The surface this binder covers has two parts: a helical stretch near the target's N-terminus, where hydrophobic side chains lie among charged ones, and a neighbouring patch of strands and loops that offers aromatic rings and backbone hydrogen-bonding groups. The target is an L,D-TPase catalytic domain-containing protein from Pedobacter sp., and the sequence shown may be one domain of it.

Target sequence: MDLAEFGGRLYKAVTYETALIEAEENFTLRSLVNKVLVVKNERKMYLLKDGKPVKTFTVALGRNPVGQKEYEGDGKTPEGIYILDWQKWNSSTFHSFHISYPNEIDLARAKKKKLTAGSYIMVHGTSKGVKKRKDWTNGCIALNNTDMAEFKRIVFQDTPIEIRK

The starting design is a helical minibinder of 82 residues: NKEKLEKIRKIRIELLKEIKKKEKDPAIKKVIQALIDILEGKKKIFLRSYLEKAKGSKKLLFVIEIMQEIISENRQMEAEAQ

Folding the sequences together gives this model.
Amino acid sequence: MDLAEFGGRLYKAVTYETALIEAEENFTLRSLVNKVLVVKNERKMYLLKDGKPVKTFTVALGRNPVGQKEYEGDGKTPEGIYILDWQKWNSSTFHSFHISYPNEIDLARAKKKKLTAGSYIMVHGTSKGVKKRKDWTNGCIALNNTDMAEFKRIVFQDTPIEIRK
Amino acid sequence: NKEKLEKIRKIRIELLKEIKKKEKDPAIKKVIQALIDILEGKKKIFLRSYLEKAKGSKKLLFVIEIMQEIISENRQMEAEAQ
Repeated sequence: MDLAEFGGRLYKAVTYETALIEAEENFTLRSLVNKVLVVKNERKMYLLKDGKPVKTFTVALGRNPVGQKEYEGDGKTPEGIYILDWQKWNSSTFHSFHISYPNEIDLARAKKKKLTAGSYIMVHGTSKGVKKRKDWTNGCIALNNTDMAEFKRIVFQDTPIEIRK
Repeated sequence: NKEKLEKIRKIRIELLKEIKKKEKDPAIKKVIQALIDILEGKKKIFLRSYLEKAKGSKKLLFVIEIMQEIISENRQMEAEAQ
């Protein structure tokens, strides 16, 4: 097996030449964004280049959208500074980026209260045909799938994400 | 579990070694070796630095797309094993 065959299996490209073209296009887009900012009370996500917004998305938050996440199952979207440190292709919500929750601050907060901070807070798309209310996740940040497809192309792995109240 | 994670990681490392052997471009061999080192725990991950160095090379940019997928799969398995 060579690199082209291996990459075709992982990247799911139609052809090797198509995959090379897409990688070059993605590089151009990814050089335009170096930080993600979510403002919870606005329900907005900003893709930033050196502090300047280049793209804005509407988001859905956890079912209990006000306040800092304190424990597993509280339905809150965390507030703080994190990293988008890994991805999940072909998820039930289209595509997902993992948020590095809990960070050291979150762990210390939960420990003081003898609670479990939780895990698996993601930026992800939306399951087809399932919409109940404005904020519907268990703490994840949800985009519609058009926006999630664009996020996937523009945002490089290990990009920092800040989540503000 | 931990044993399953280690077996899968070893299989991926061996596959990457095979790909590296068949690759003739020294720059691409070096990036594949960096990925092997990352999976073996010998090297810290600086994905954006690889992206900047790959400017002007479609093939290197494609390898970086592969790096994101392999590193993500490994990190997901580590998270699920805990």

Every structure and every judgement about binding here comes from computation, not experiment.

At the start, the binder's fourth helix runs across both parts of the surface, its third helix lies against target F27 and F156, and its first helix touches the target's N-terminal residues. Each mutant is made from, and compared with, the current lead, meaning the best design so far. Mutations are always in the binder, and target residues are labelled as such.

The first mutant, E69Y, gives a predicted gain in affinity. The glutamate on the fourth helix lies against target L10 and W89; the tyrosine keeps both neighbours and also reaches target Y11. An aromatic ring probably suits these largely nonpolar surroundings better than a carboxylate, which is costly to shield from water. This mutant becomes the current lead.

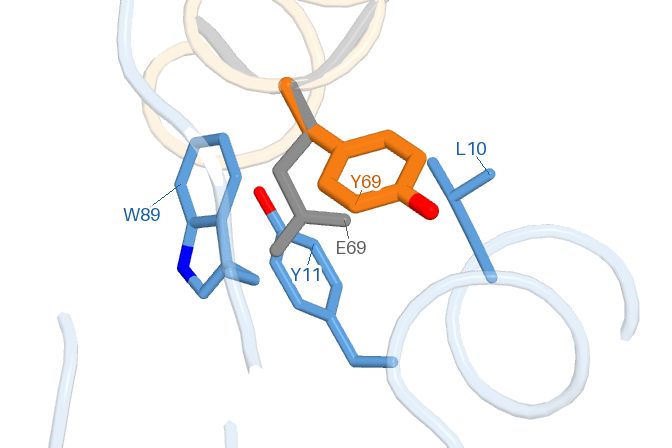
E69Y beside target L10, Y11 and W89, with the old side chain in gray, the new one in orange and target residues in blue. The close-ups each come from a single predicted structure, whose polar contacts are dashed; only those that persist from model to model count as bonds in the text.

Combining R48L, L51Y and Y69E ranks far worse. On the third helix, R48 hydrogen-bonds to target T159 and the backbone of target R30 and V33, whereas leucine finds no lasting partner. Y51 adds a hydrogen bond to target R30, and the restored E69 forms a salt bridge with target R9 but leaves target L10 and Y11. Removing the arginine's bonds and undoing the earlier gain could both contribute. None of these mutations is kept.

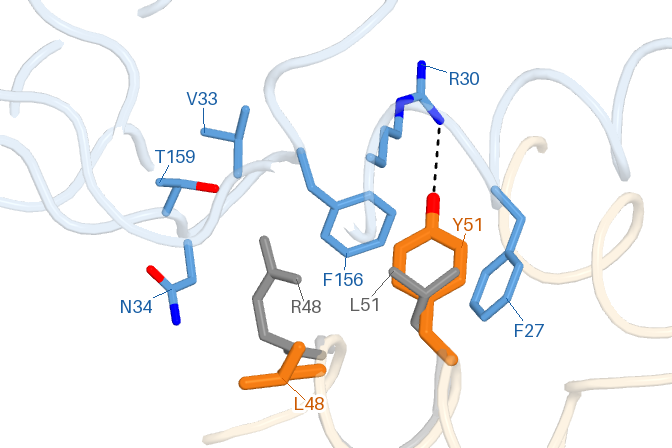
R48L and L51Y with target F27, R30, V33, F156 and T159.

With L51Y, K55E and K59E, predicted affinity increases. Like the leucine, Y51 touches target F27 and F156, but it also rests against target R30 and hydrogen-bonds to that residue and to the backbone of target F27. In the following loop, E55 stays on target F27, while position 59 moves from target L3 to L20. Tyrosine's pairing of a ring and a hydroxyl is an appealing explanation, though its effect cannot be separated from the charge reversals. All three mutations enter the current lead.

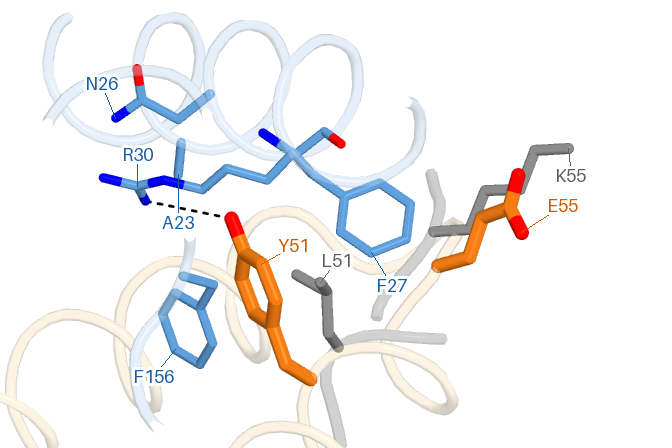
L51Y and K55E near target F27, R30 and F156.

R48Q alone brings a predicted loss. The arginine hydrogen-bonds to target T159 and the backbone of target V33 while lying along target N34, F156 and D158. Glutamine retains only the contact with target F156. Being polar is apparently not enough: the site seems to call for arginine's reach and its charged, donor-rich tip. The lead keeps R48.

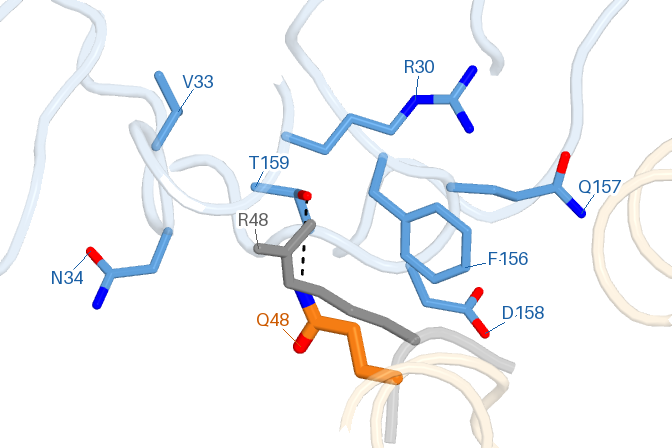
R48Q among target V33, N34, F156, D158 and T159.

The mutant I19A ranks worse and is set aside. Neither isoleucine nor alanine at this first-helix position holds a steady contact with the target, although binder V63 and I66 pick up contacts near the target's N-terminus. The contacts do not explain the loss; the smaller side chain may support the binder's own fold less well.

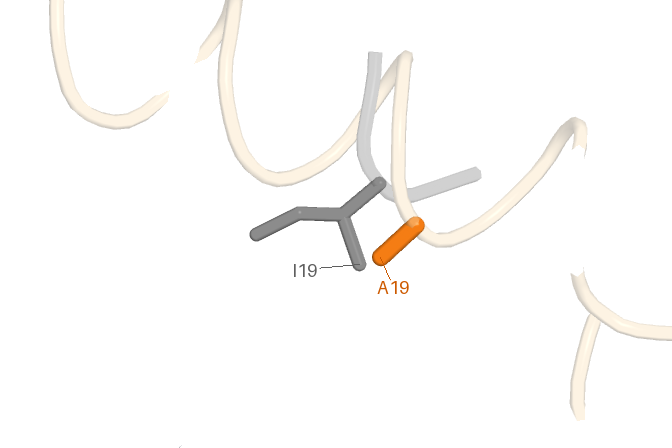
I19A, with no target residue close enough to be drawn.

With K58R, L61K and Y69L, predicted affinity decreases sharply. R58 adds a salt bridge to target E17, and L69 touches target W89 as the tyrosine does. L61 sits against target A23, E24 and F27; lysine pairs with target E24 but gives up A23, and binder Y51 loses its hold on target R30. A charge at this mostly hydrophobic spot may be the problem, though no mutation is isolated. Despite the new salt bridges, the lead is unchanged.

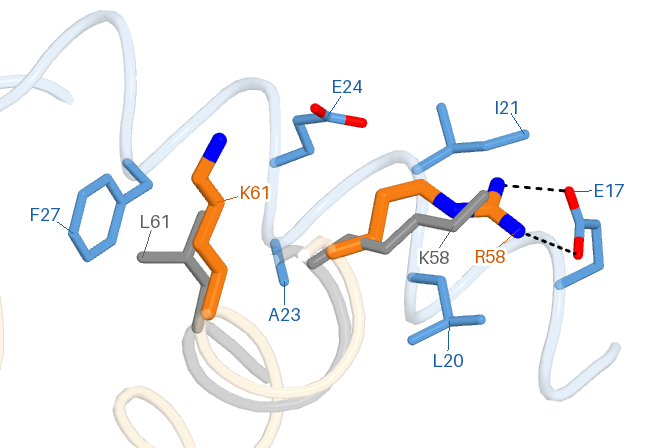
K58R and L61K facing target E17, L20, A23, E24 and F27.

R48F produces a large predicted loss. The ring touches target F156 but cannot make the arginine's hydrogen bonds to target V33 and T159, and neighbouring binder residues F46 and L47 lose their contacts with target D158. Leucine, glutamine and phenylalanine all lack those hydrogen bonds in the models, which suggests that R48 anchors this end of the third helix. It stays in place.

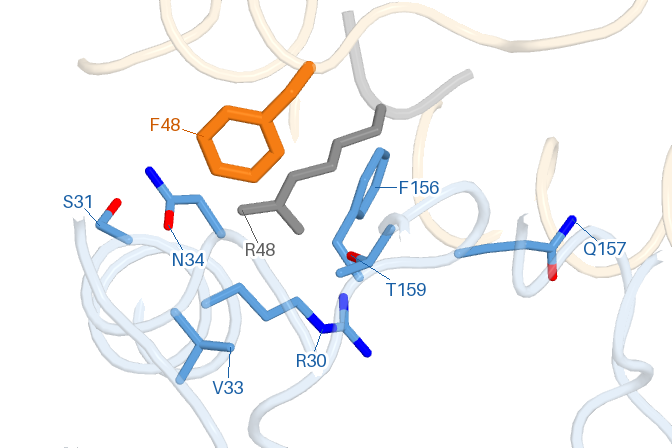
R48F with target V33, N34, F156 and T159.

Together, F46L, L47V and R75V rank far worse and are dropped. L46 still touches target D158, and V47 preserves both the contact with target F156 and the backbone hydrogen bond to target D158. The visible difference is on the fourth helix, where V75 remains against target W86 but lacks the arginine's hydrogen bond to the backbone of target D85. Losing that bond is a plausible cause, although the smaller side chains at 46 and 47 may also matter.

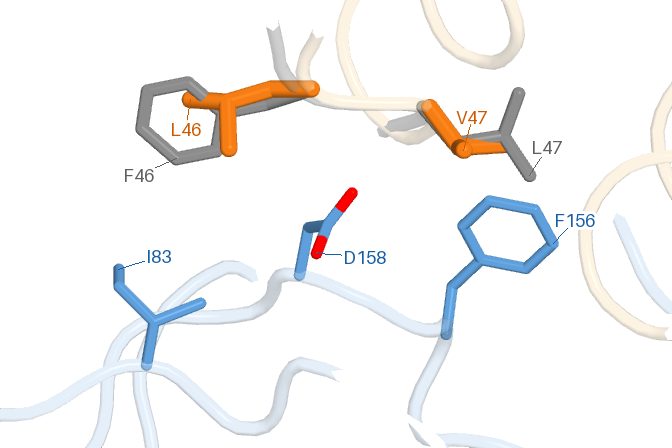
L47V and F46L near target I83, F156 and D158.

For F46L, E52R and F62W, predicted affinity decreases. Position 46 stays on target D158, position 52 only grazes target F27 in either form, and W62 meets target Y16, A19 and L20 just as phenylalanine does. With the partners unchanged, the contacts offer no clear explanation. The current lead stands.

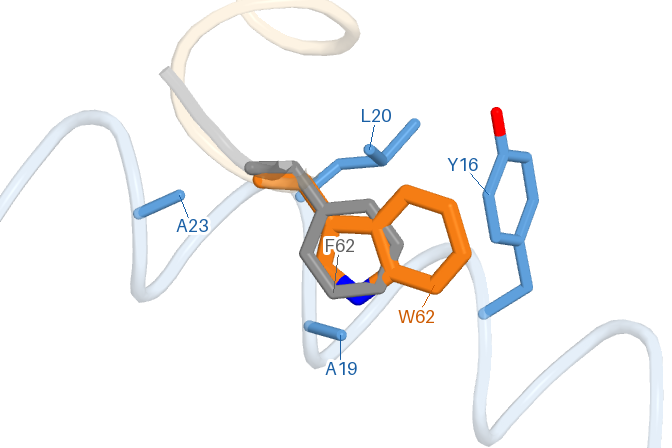
F62W against target Y16, A19, L20 and A23.

The mutant carrying L16A, F46N and K58R ranks better. Binder position 16 has no steady target contact before or after, and N46 merely brushes target D158, which the phenylalanine rests against. R58 keeps the lysine's contacts with target L20 and E24 and adds a salt bridge to target E17, plausibly through its longer reach. The same bridge appears in the much poorer mutant containing L61K and Y69L, so any benefit can be outweighed, and here the credit may be shared. All three mutations are carried forward.

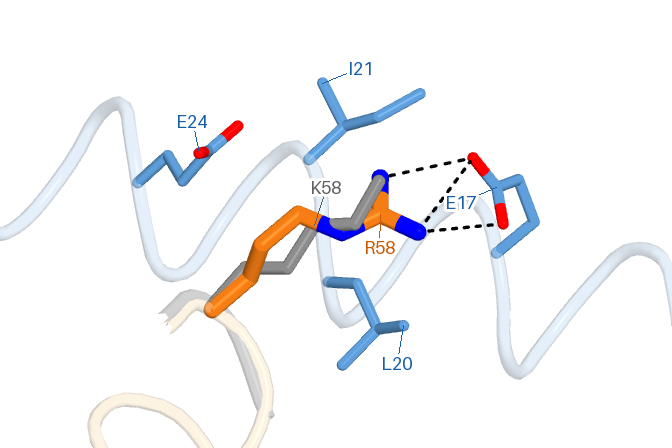
K58R with target E17, L20, I21 and E24.

I45V, E59I and L61I together bring a predicted loss. Positions 45 and 59 remain at the fringe of the interface. I61 keeps target A23 and F27 but loses target E24, and binder E65 no longer rests against target N26. Isoleucine branches closer to the backbone than leucine and may fit less well between the helices, though the other mutations could contribute. The lead stays as it is.

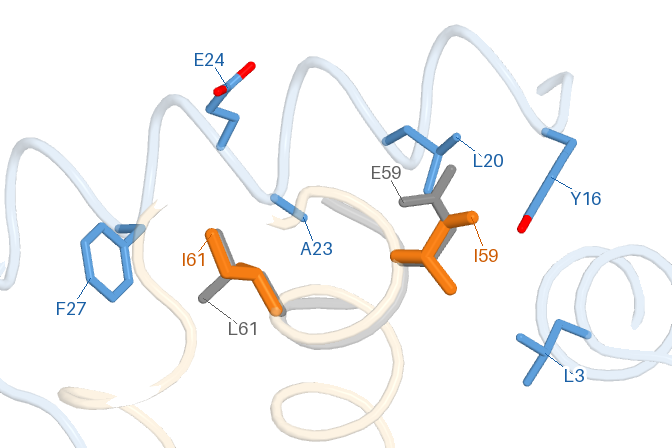
L61I and E59I near target Y16, L20, A23, E24 and F27.

Y51R, E55R and Q68V lower predicted affinity steeply and are not kept. R51 retains the tyrosine's neighbours and hydrogen-bonds to the backbone of target F27 and R30, while R55 stays on target F27. V68 still touches target F156 and Q157 but loses the glutamine's hydrogen bond to target Q87 and its contact with target W89. Those losses may be responsible, as may the extra positive charge near target R30.

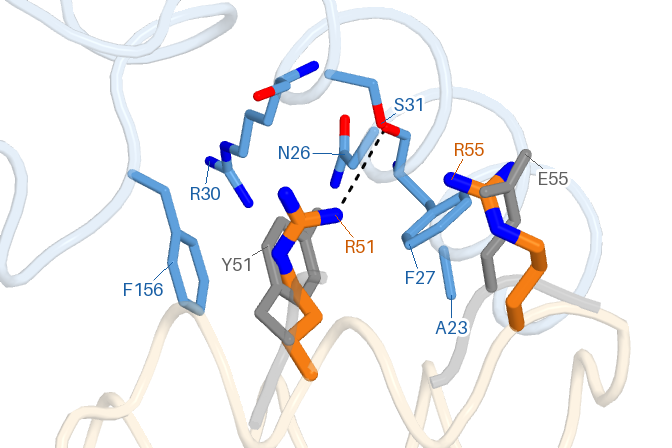
Y51R and E55R beside target F27, R30 and F156.

With F62I, E65W and Q68Y, the design ranks far worse. I62 leaves target Y16 and A19 and touches target L3 and L20. W65 spreads along the target helix and hydrogen-bonds to target E22, but gives up the glutamate's salt bridge to target R30. Y68 keeps a bond to target Q87 while losing target W89. The whole binder shifts, and R58 parts from target E17, suggesting that the original pose cannot accommodate this set of side chains. The mutant is discarded.

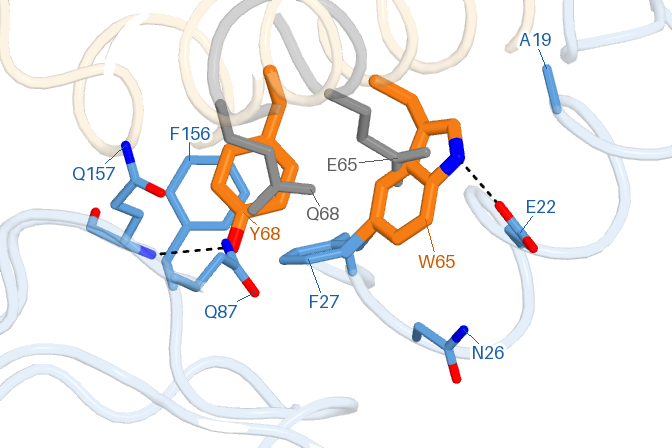
Q68Y and E65W with target E22, N26, F27, Q87, F156 and Q157.

For Y51E, L61P and Y69Q, predicted affinity decreases greatly. E51 touches only target F156, giving up the tyrosine's contacts with target F27 and R30 and its hydrogen bond to the target backbone. P61 keeps the leucine's neighbours and Q69 stays on target W89, but binder E55, R58 and E65 each lose a contact along the target helix, even as a few form elsewhere. Proline cannot donate a backbone hydrogen bond and may distort the fourth helix; the missing rings could matter too. The current lead remains.

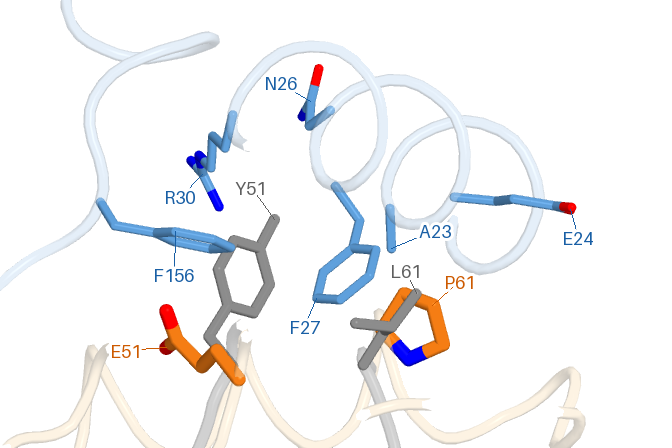
Y51E and L61P with target A23, E24, F27, R30 and F156.

On its own, Q68Y causes a large predicted loss. The tyrosine hydrogen-bonds to target Q87 and the backbone of target Q157, but no longer touches target W89. Some contacts form elsewhere, yet binder L47 leaves target F156, R48 loses its bond to target T159, and E55 leaves target F27. The ring seems too bulky for this central position, and it could account for much of the loss seen alongside F62I and E65W. Since the smaller valine also misses target W89, shape probably matters as well as size. Q68 is retained.

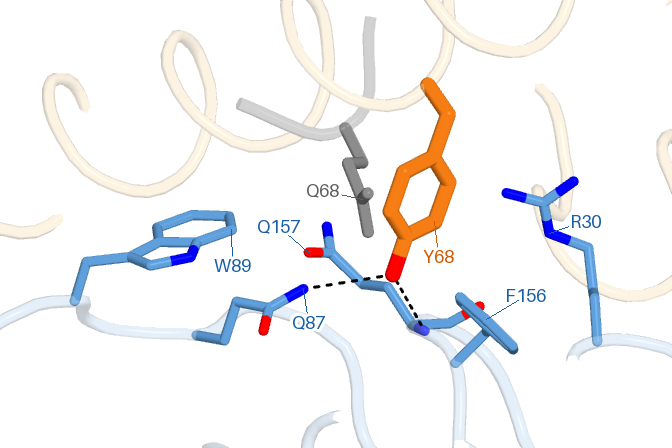
Q68Y among target Q87, W89, F156 and Q157.

The combination of I64M, E65D and R75H ranks worse. M64 stays on target F156. The shorter D65 preserves the salt bridge to target R30 but trades target A23 and N26 for Y11. H75 touches target W86 without bonding to the backbone of target D85, echoing the valine at that position. Reduced reach at 65 or 75 is a reasonable guess at the cause, and the lead is unchanged.

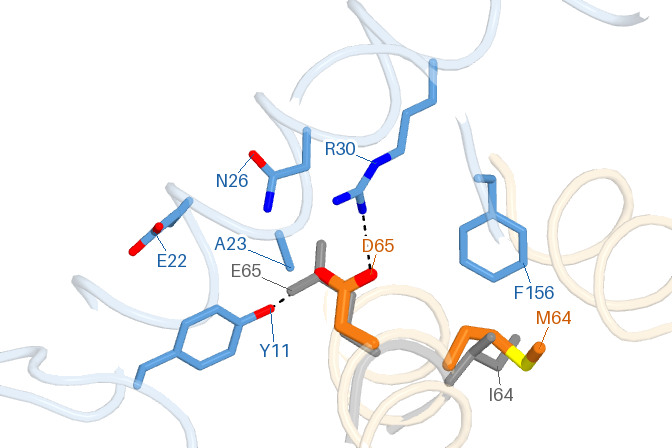
E65D and I64M near target Y11, A23, N26, R30 and F156.

The mutant with Y51W, F62H and R75P ranks far worse and is set aside. W51 keeps only target F156, losing target F27 and R30. H62 leaves target Y16 and L20 for A13 and A23, and hydrogen-bonds to the backbone of target A19. P75 still meets target W86 but cannot bond to target D85, and the binder shifts, with Q76 parting from target W86 and K88. A proline in the helix, the lost hydroxyl at 51 and a more polar ring at 62 could each contribute.

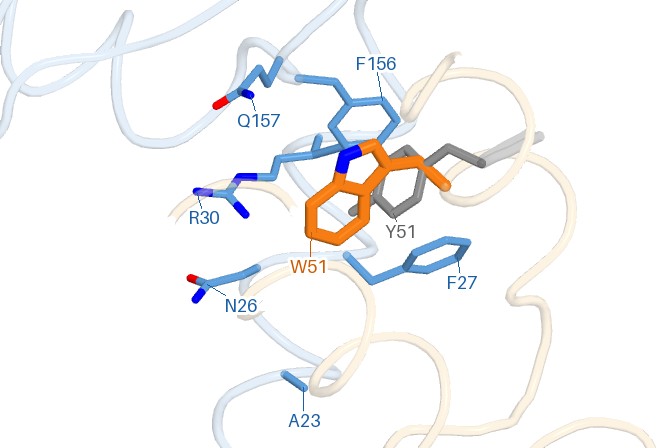
Y51W near target F27, R30 and F156.

The best design overall is therefore the lead formed by adding L16A, F46N and K58R to E69Y, L51Y, K55E and K59E. It ranks far better than the start, and its interface is predicted with confidence.

Final sequence: NKEKLEKIRKIRIELAKEIKKKEKDPAIKKVIQALIDILEGKKKINLRSYYEKAEGSRELLFVIEIMQYIISENRQMEAEAQ

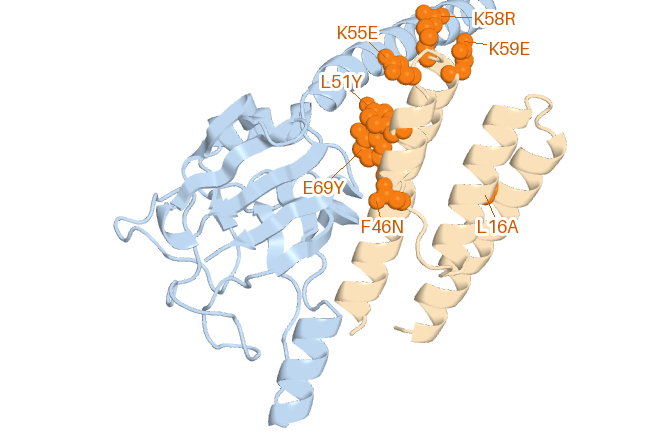
The whole final complex, with the target in pale blue, the binder in pale orange and the side chains that differ from the start as orange spheres.

Against this target, the predictions favor an interface carried by the binder's third and fourth helices. Single mutations give the clearest guidance: arginine at 48 to reach target V33 and T159, glutamine rather than tyrosine at 68 between target Q87, W89 and F156, and tyrosine rather than glutamate at 69 beside target W89. Combined mutations suggest, less firmly, tyrosine at 51 against target F27 and R30, arginine at 58 for target E17, glutamate at 65 for target N26 and R30, and arginine at 75 for the backbone of target D85. Hydrophobic L47 and I64 cover target F156, while L61 and F62 lie along the target helix. The predictions argue against replacing R48 or trimming I19, even though the latter sits away from the final interface, and, more tentatively, against a charge at 61 or proline within the fourth helix.